# Editing a minibinder against a Limnohabitans phosphatase family protein

The target is a protein-tyrosine phosphatase family protein from Limnohabitans sp. Rim8, possibly a single domain of it.

Target sequence: MNSKNLSSLDMDFVPTPWHGQIAMSSCPGRGDAAAAPEDILVADVEHLKRQGIRTVVSLLETAELERLGAKTLSHHLGLHGITWHQLPVVDFGVPSLAVTAQWCRLIPELTQTLQTGPILVHCAHGKGRSGTLVATLFKAWGWTSDEAVKHVRRHRPGAIETLKQESYVYAFELPL

Starting minibinder: MKRERLLERAREFLEYLEEQAPKLRAAYARSSSSGDPAREEILFQRLILVSMAIGFMRSLIRRLEQ

In silico complex, binder last:
């Protein structure tokens, strides 16, 4: 068994108005294969590099990253020159006010990156929390809430899992 | 009738929030020039809260008008 066959990322791409697309996936390193969890993580990060991913946004708390096999994610991304941002959001939840502020400040950087290549936004399964924040990117670019939610769900079925998450998208507005 | 009364109250609250937002933006801009990062962060988070309250109220009003 070699590391190439261990990558099991459940990944979809969401088209954007820019050159790059937004990838949404399960957490890198998450797997139930026979191989050691570190080998799964290495294979998943190598896959992200092959897909041209420029930036990874993890919506997981640190303990959750560790539990899902991604304790060394930032180290492995760094070896490939991939930028990493962590915005911790509780499972089945929405960003806190502080995390929303961090997100709002990050959006211009992500938009600039999308001019030249794809980004990844993930949580545990890449649907609830990830879909929520990806929809707010489209809202930041002027899309209506209905358009943003529909677009994300079309390309990542099951995205945006709870009424609270939907409400967050509908309420989202850039402060400036 | 009940719906019309809720719409009137919702529009009034939205108007209040929209009056507060530029005041918060001005306070935030002043905090950036004062060199107090903690105050700047507090004001930014307050501005986000008001902005999202405005977004919520606009969504609610649109649904009530349908």
């Amino acid at each position: 068994m070699n590391s190439k066959n261990l990558s099991s990322l459940d990944m979809d791409f969401v088209p954007t108005p820019w050159h790059g697309q937004i990838a949404m996936s399960s957490c890198p390193g998450r797997g139930d294969a026979a191989a050691a969890p570190e080998d799964i993580l290495v294979a998943d990060v190598e896959h992200l590099k092959r897909q041209g991913i420029r930036t990874v946004v993890s919506l997981l708390e640190t303990a959750e990253l560790e539990r899902l096999g991604a304790k060394t994610l930032s180290h492995h991304l760094g070896l490939h020159g991939i930028t990493w941002h962590q915005l911790p959001v509780v499972d089945f939840g929405v960003p806190s006010l502080a995390v929303t502020a961090q997100w709002c400040r990050l959006i211009p950087e992500l938009t600039q990156t999308l001019q030249t290549g794809p980004i990844l936004v993930h949580c545990a399964h890449g649907k609830g929390r990830s879909g929520t924040l990806v929809a707010t990117l489209f809202k930041a670019w002027g899309w209506t809430s209905d358009e943003a939610v529909k677009h994300v769900r079309r390309h990542r079925p099951g995205a945006i899992e709870t009424l609270k998450q939907e409400s967050y998208v509908y309420a989202f507005e850039l402060p400036l | 009738m009940k719906r019309e009364r809720l719409l009137e109250r919702a529009r009034e609250f939205l108007e209040y929030l929209e009056e507060q937002a530029p005041k918060l933006r001005a306070a935030y801009a002043r905090s950036s020039s004062s060199g107090d990062p903690a105050r700047e962060e507090i004001l930014f988070q307050r501005l986000i809260l008001v902005s999202m309250a405005i977004g919520f109220m606009r969504s609610l009003i649109r649904r009530l008008e349908q």

Every structure and outcome here was computed, so the verdicts reflect predicted interfaces rather than measured affinities.

## Trial 1: L47F + L49Q + F56L

L47F + L49Q + F56L was predicted to be severely damaging. On the binder's second helix, Leu47 had rested against target Pro175 and Leu176, while Leu49 and Phe56 only grazed target Leu97 and Ala171. The variant could not be placed reliably, leaving the cause unclear, and the starting design remained the parent sequence.

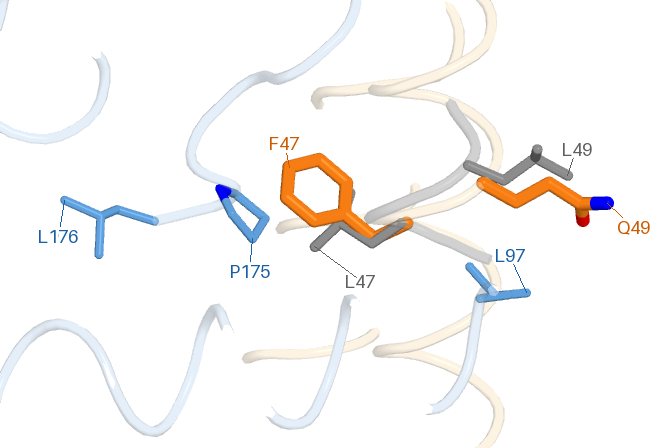
L47F and L49Q near target Leu97, Pro175 and Leu176, with old side chains gray, new ones orange and target residues blue. Throughout, dashed lines are the polar contacts of just the one model drawn; the text follows the consensus of the predictions, so the two can differ.

## Trial 2: F44S + L47F

The calculation strongly disfavored F44S + L47F, which was discarded. Binder Phe44, also on helix 2, had bridged a target helix (Ala101, Cys104, Arg105) and Pro175 in the target's terminal loop. Serine is probably too small and polar to cover that surface, although no dependable complex emerged to show it.

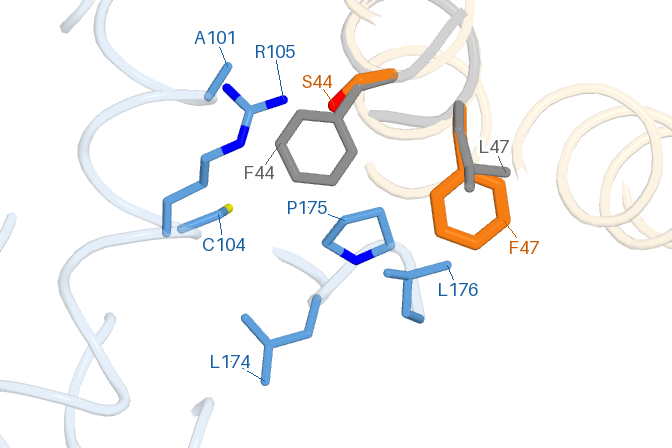
F44S and L47F overlaid on the earlier pose, near target Ala101, Cys104, Arg105 and Pro175.

## Trial 3: L47W + I48L

L47W + I48L was far inferior by the score and was dropped. Binder Trp47 still met target Pro175 and Leu176, and Leu48 kept isoleucine's partners: target Leu97, Thr100, Ala101 and Pro175. On binder helix 1, however, Arg25 lost its hydrogen bond to the Pro175 backbone and Tyr28 left Leu176. The bulky indole may have pushed the loop away from that helix.

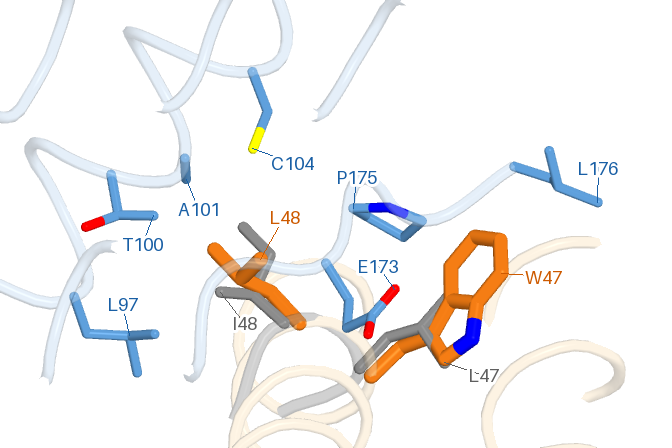
L47W and I48L with target Leu97, Thr100, Ala101, Pro175 and Leu176.

## Trial 4: Q20E + A21K + R25K

Q20E + A21K + R25K, all on helix 1, was predicted to improve binding and became the parent sequence. Binder Lys21 reached the backbone of target Leu174, making a hydrogen bond that alanine's side chain could not. Lys25 lay against target Leu176 in place of arginine's bond to Pro175, and position 20 still had no lasting contact. Binder Arg58 also gained a salt bridge with target Glu173. Together these changes plausibly secured the loop.

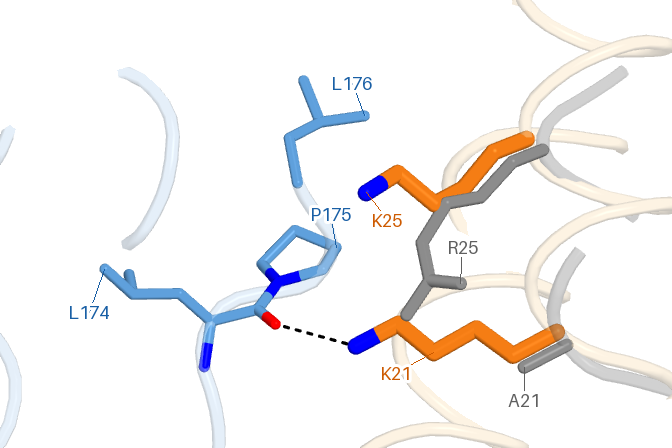
A21K and R25K beside target Leu174, Pro175 and Leu176.

## Trial 5: F44Y + L47M + F56Y

F44Y + L47M + F56Y was predicted to destabilize the complex substantially, so the parent sequence stood. Binder Tyr44 kept phenylalanine's partners, and Tyr56 settled against target Ser167 and Ala171. Met47 retained target Leu176 but lost Pro175. These modest shifts hardly explain so large a decline.

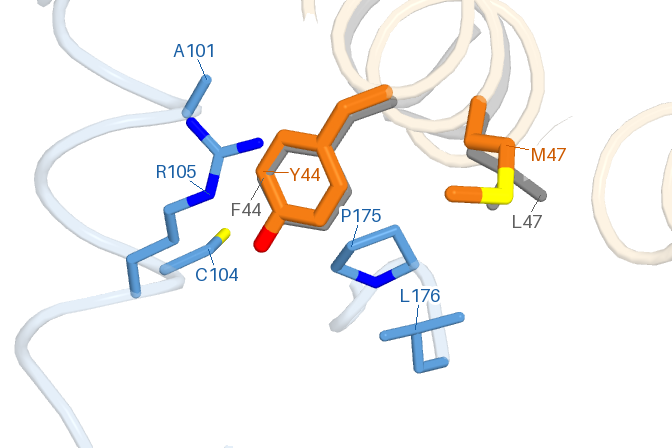
F44Y and L47M near target Ala101, Arg105, Pro175 and Leu176.

## Trial 6: E41I + F44L + L47F

E41I + F44L + L47F was predicted to impair binding sharply and was not kept. On helix 2, Ile41 replaced glutamate's salt bridge to target Arg105 with a nonpolar contact. Binder Leu44 covered much the same patch as phenylalanine, but Phe47 shifted from target Leu176 toward Glu173. That glutamate paired with binder Lys21 instead of Arg58, and binder Ile48 lost target Pro175, suggesting a less favorable seating of the loop.

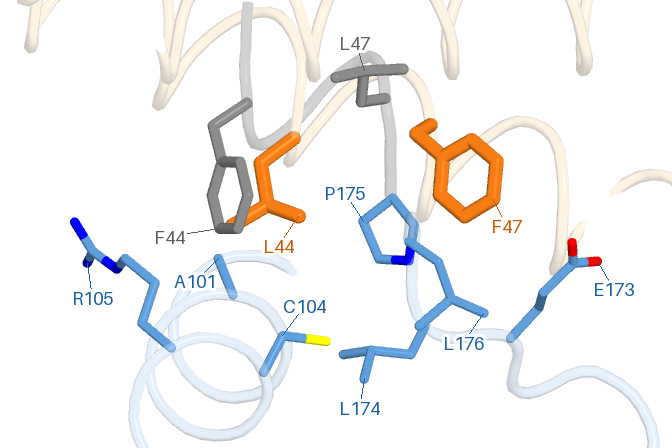
F44L and L47F among target Ala101, Arg105, Glu173 and Pro175.

## Trial 7: E41P + F44M + F56L

E41P + F44M + F56L was predicted to be tolerated, with too little change to replace the parent sequence. Binder Pro41 gave up the salt bridge to target Arg105, and Met44 moved off the target helix to lie on Pro175 and Leu176. Binder Leu56 made closer contact with target Ala171. Apparently the bridge from position 41 was dispensable here, and a flexible hydrophobe could serve at 44.

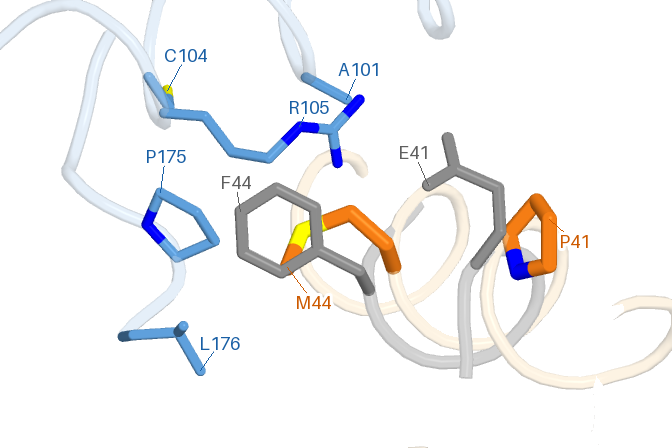
E41P and F44M near target Ala101, Arg105, Pro175 and Leu176.

## Trial 8: F44V + I48L + M52Y

F44V + I48L + M52Y fell far below the parent sequence by the score and was set aside. These binder positions line one face of helix 2, where Met52 had nestled against target Tyr168, Ala171 and Phe172. Shortening residue 44 while putting a rigid ring at 52 may have spoiled the fit, but the variant's position was too uncertain to tell.

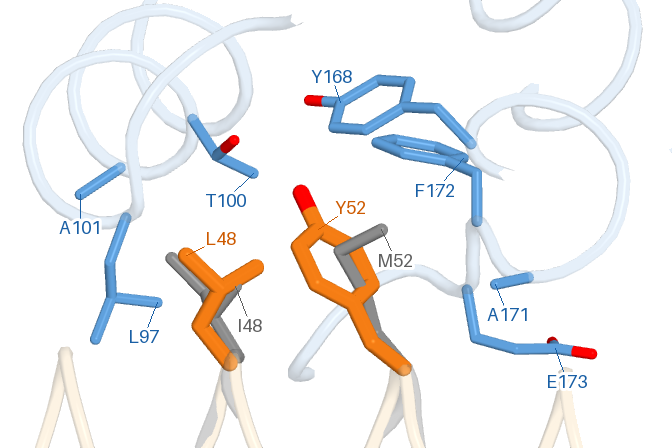
I48L and M52Y superimposed on the earlier pose, with target Leu97, Thr100, Tyr168, Ala171 and Phe172.

## Trial 9: K21E + E41V + F44W

K21E + E41V + F44W was heavily disfavored by the calculation and went no further. Glutamate at binder position 21 cannot donate lysine's hydrogen bond to the target Leu174 backbone, Val41 cannot pair with target Arg105, and Trp44 needs more room than phenylalanine. Without a trustworthy model, their effects could not be separated.

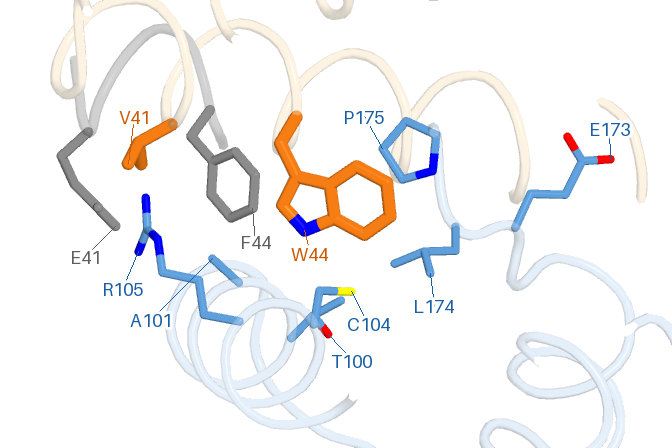
E41V and F44W near target Ala101, Cys104, Arg105 and Pro175.

## Trial 10: I48V + L49D

I48V + L49D was predicted to be advantageous and was adopted as the parent sequence. The smaller binder Val48 kept target Thr100, Ala101 and Pro175 but released Leu97, which binder Met52 now reached. Asp49, like the leucine before it, only skimmed Leu97.

Binder Gln45 exchanged its packing against target Leu97 and Ala98 for a hydrogen bond to the Leu97 backbone, and binder Glu40 formed a salt bridge with target Arg105. Trimming residue 48 may have let the helix settle better, though neither edit was tested alone.

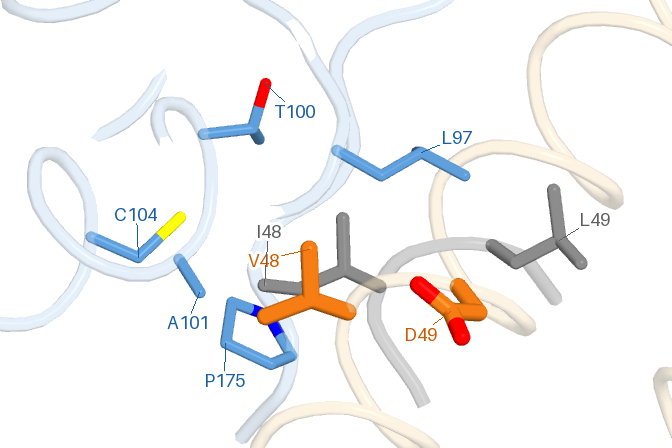
I48V and L49D with target Leu97, Thr100, Ala101 and Pro175.

## Trial 11: M52W + G55E

M52W + G55E was predicted to impair binding severely, leaving the parent sequence in place. Binder Met52 had fitted among target Leu97, Thr100, Tyr168, Ala171 and Phe172, while Gly55, one turn along, sat near Ala171 and Glu173. No reliable arrangement was found. Tryptophan could have crowded the pocket, and the new glutamate could have repelled Glu173.

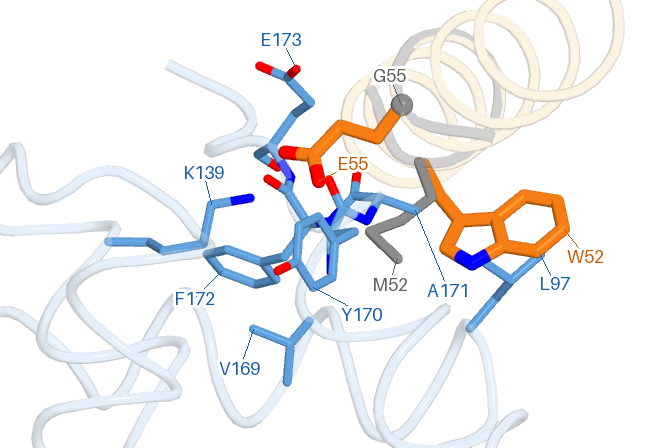
M52W and G55E laid over the earlier pose, near target Leu97, Ala171, Phe172 and Glu173.

## Trial 12: E40L + S51G + M52L

The calculation judged E40L + S51G + M52L much inferior, and it was abandoned. Binder Leu40 lost the salt bridge to target Arg105. Gly51 lacked serine's contact with target Glu173 and its hydrogen bond to the Leu174 backbone, and Leu52 retained only Tyr168 and Ala171 of the target pocket. Binder Lys21 and Gln45 lost their backbone bonds too. A few new contacts elsewhere apparently could not compensate.

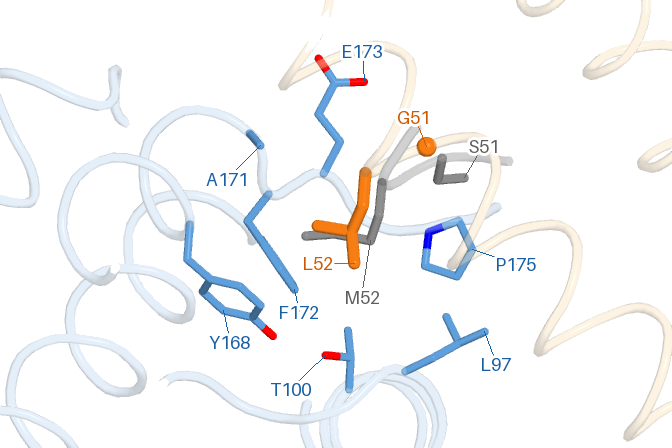
S51G and M52L near target Leu97, Tyr168, Ala171, Phe172 and Glu173.

## Trial 13: K21H + K25E + R62D

K21H + K25E + R62D was predicted to destabilize the complex and was not carried forward. Binder His21 bonded to the backbone of target Pro175 instead of Leu174, Glu25 still touched target Leu176, and Asp62, late in helix 2, lost arginine's faint contact with target Tyr170. The binder's Glu40 salt bridge and Gln45 hydrogen bond also vanished, perhaps outweighing extra packing around target Leu97.

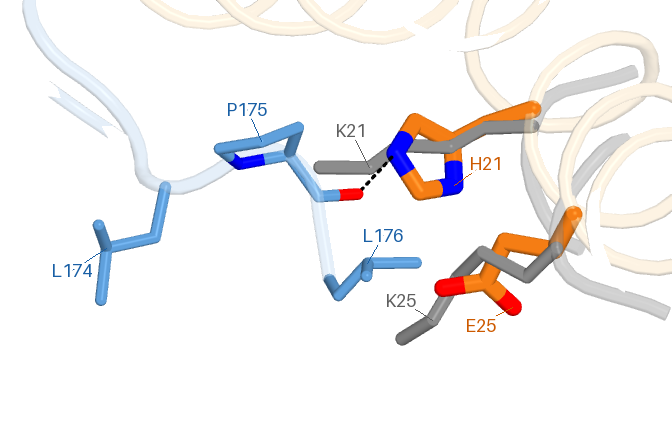
K21H and K25E alongside target Leu174, Pro175 and Leu176.

## Trial 14: Y28W + E41P + L47F

Y28W + E41P + L47F was predicted to be highly damaging, and the parent sequence was retained. Binder Tyr28 and Leu47 had flanked target Leu176 and Pro175, and Glu41 had paired with target Arg105. The variant had no well-defined placement. Because Pro41 had appeared in a tolerated variant, the larger rings beside the loop seemed the likelier cause.

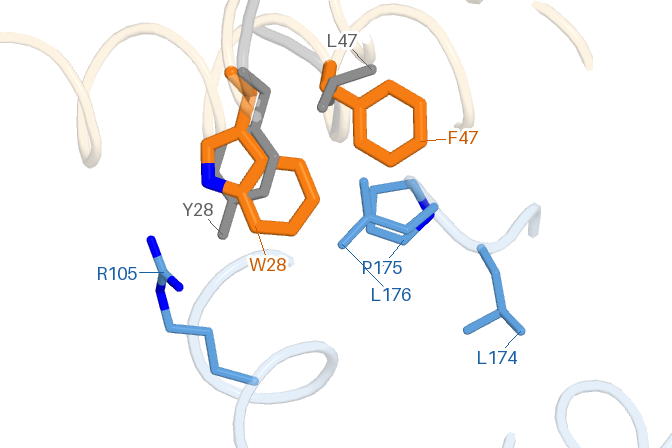
Y28W and L47F mapped onto the earlier pose, with target Arg105, Pro175 and Leu176.

## Trial 15: Y28K + R58L

Y28K + R58L was strongly disfavored by the calculation and was discarded. Binder Lys28 gave up tyrosine's contact with target Leu176 and brought a positive charge close to target Arg105. Binder Leu58 could not keep arginine's salt bridge to target Glu173, and the Gln45 hydrogen bond disappeared. Both edits plausibly worsened the charge match.

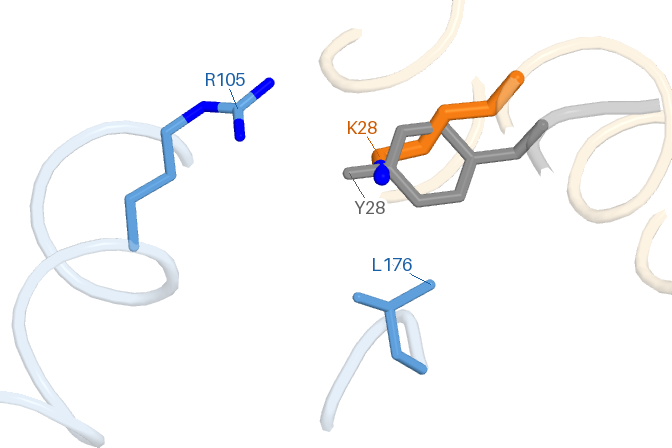
Y28K near target Arg105 and Leu176.

## Trial 16: R5E + E41A + S59H

R5E + E41A + S59H was predicted to stabilize the complex and took over as the parent sequence. Binder Ser59, on helix 2, had only brushed target Tyr170 and Ala171, whereas histidine's ring lay against Ser167 and Tyr170. Ala41 surrendered its salt bridge to target Arg105, but binder Glu40 still supplied one. Position 5, on helix 1, stayed out of contact, and binder Leu47 eased away from target Pro175. The added histidine contact is a plausible, though unisolated, source of the gain.

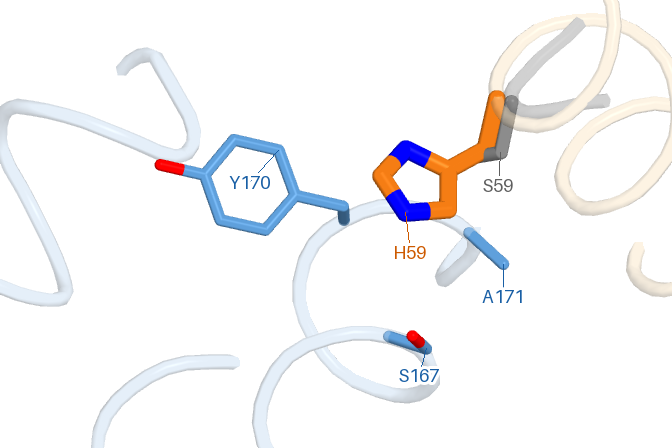
S59H with target Ser167, Tyr170 and Ala171.

## Trial 17: Q45P + V48Q + M52F

Q45P + V48Q + M52F was markedly inferior by the score and was dropped. Proline removed binder Gln45's means of bonding to target Leu97 and may have bent helix 2. Gln48 put a polar group where valine had met target Thr100, Ala101 and Pro175, and Phe52 replaced the pliable methionine with a ring. The complex was too uncertain to apportion blame.

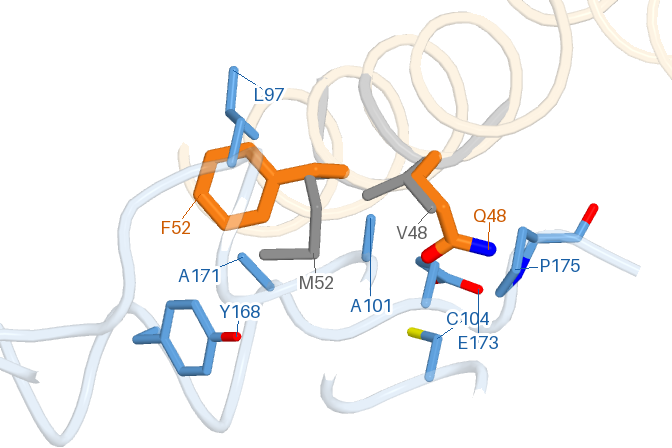
V48Q and M52F overlaid on the earlier pose, near target Leu97, Ala101, Tyr168, Ala171 and Pro175.

## Trial 18: K21R + F44H + L47F

K21R + F44H + L47F was predicted to impair binding greatly, so the parent sequence was unchanged. Binder Lys21 had held the target Leu174 backbone, Phe44 had spanned the target helix and Pro175, and Leu47 had lightly touched the loop. No convincing complex formed in the calculation. A more polar ring at 44 or added bulk at 47 might account for that.

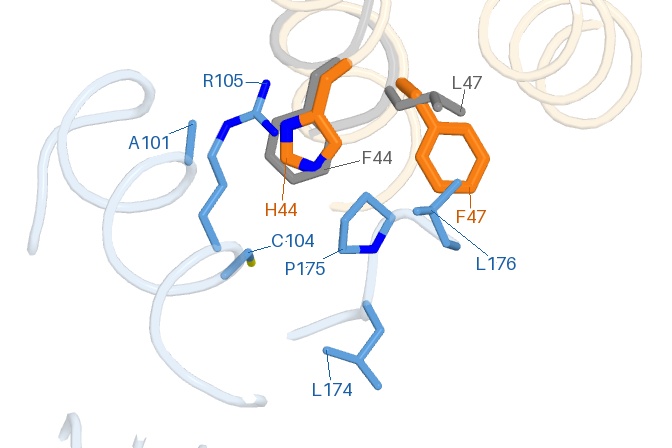
F44H and L47F superimposed on the earlier pose, with target Ala101, Cys104, Arg105, Pro175 and Leu176.

## The resulting design

The best design came from trial 16 and carried R5E + Q20E + A21K + R25K + E41A + I48V + L49D + S59H. It was far superior to the start by the score, with a confidently predicted interface.

Final minibinder: MKREELLERAREFLEYLEEEKPKLKAAYARSSSSGDPAREAILFQRLVDVSMAIGFMRHLIRRLEQ

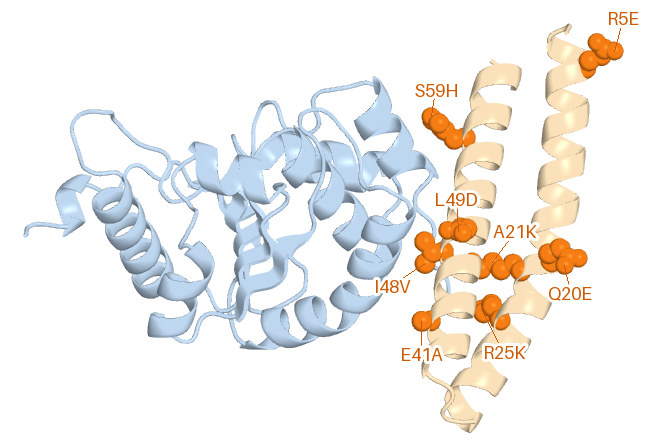
The whole final complex, with the target pale blue, the binder pale orange and side chains that differ from the start as orange spheres.

## What this target wants from a binder

The predictions favor a hydrophobic stripe on binder helix 2. Phe44 spans target Ala101, Cys104, Arg105 and Pro175, a compact Val48 meets Thr100, Ala101 and Pro175, and a flexible Met52 fits among Leu97, Thr100, Tyr168, Ala171 and Phe172. Farther along, binder Phe56 covers target Ala171, and His59 extends the interface to Ser167 and Tyr170.

Around that stripe, the models favor hydrogen bond donors to the target backbone: binder Lys21 and Ser51 for Leu174, and Gln45 for Leu97. They also favor an acid at binder position 40 for target Arg105, a base at 58 for target Glu173, and Lys25 and Tyr28 against target Leu176. The acid at binder position 41 appears expendable.

The predictions argue against aromatic rings at binder positions 47 and 52, a positive charge at 28, and stripping away the polar anchors. Every variant that replaced Leu47 or Met52 fared much worse, and among replacements for Phe44 only methionine appeared in a tolerated design. Because edits always came in groups, these preferences are inferences from combinations.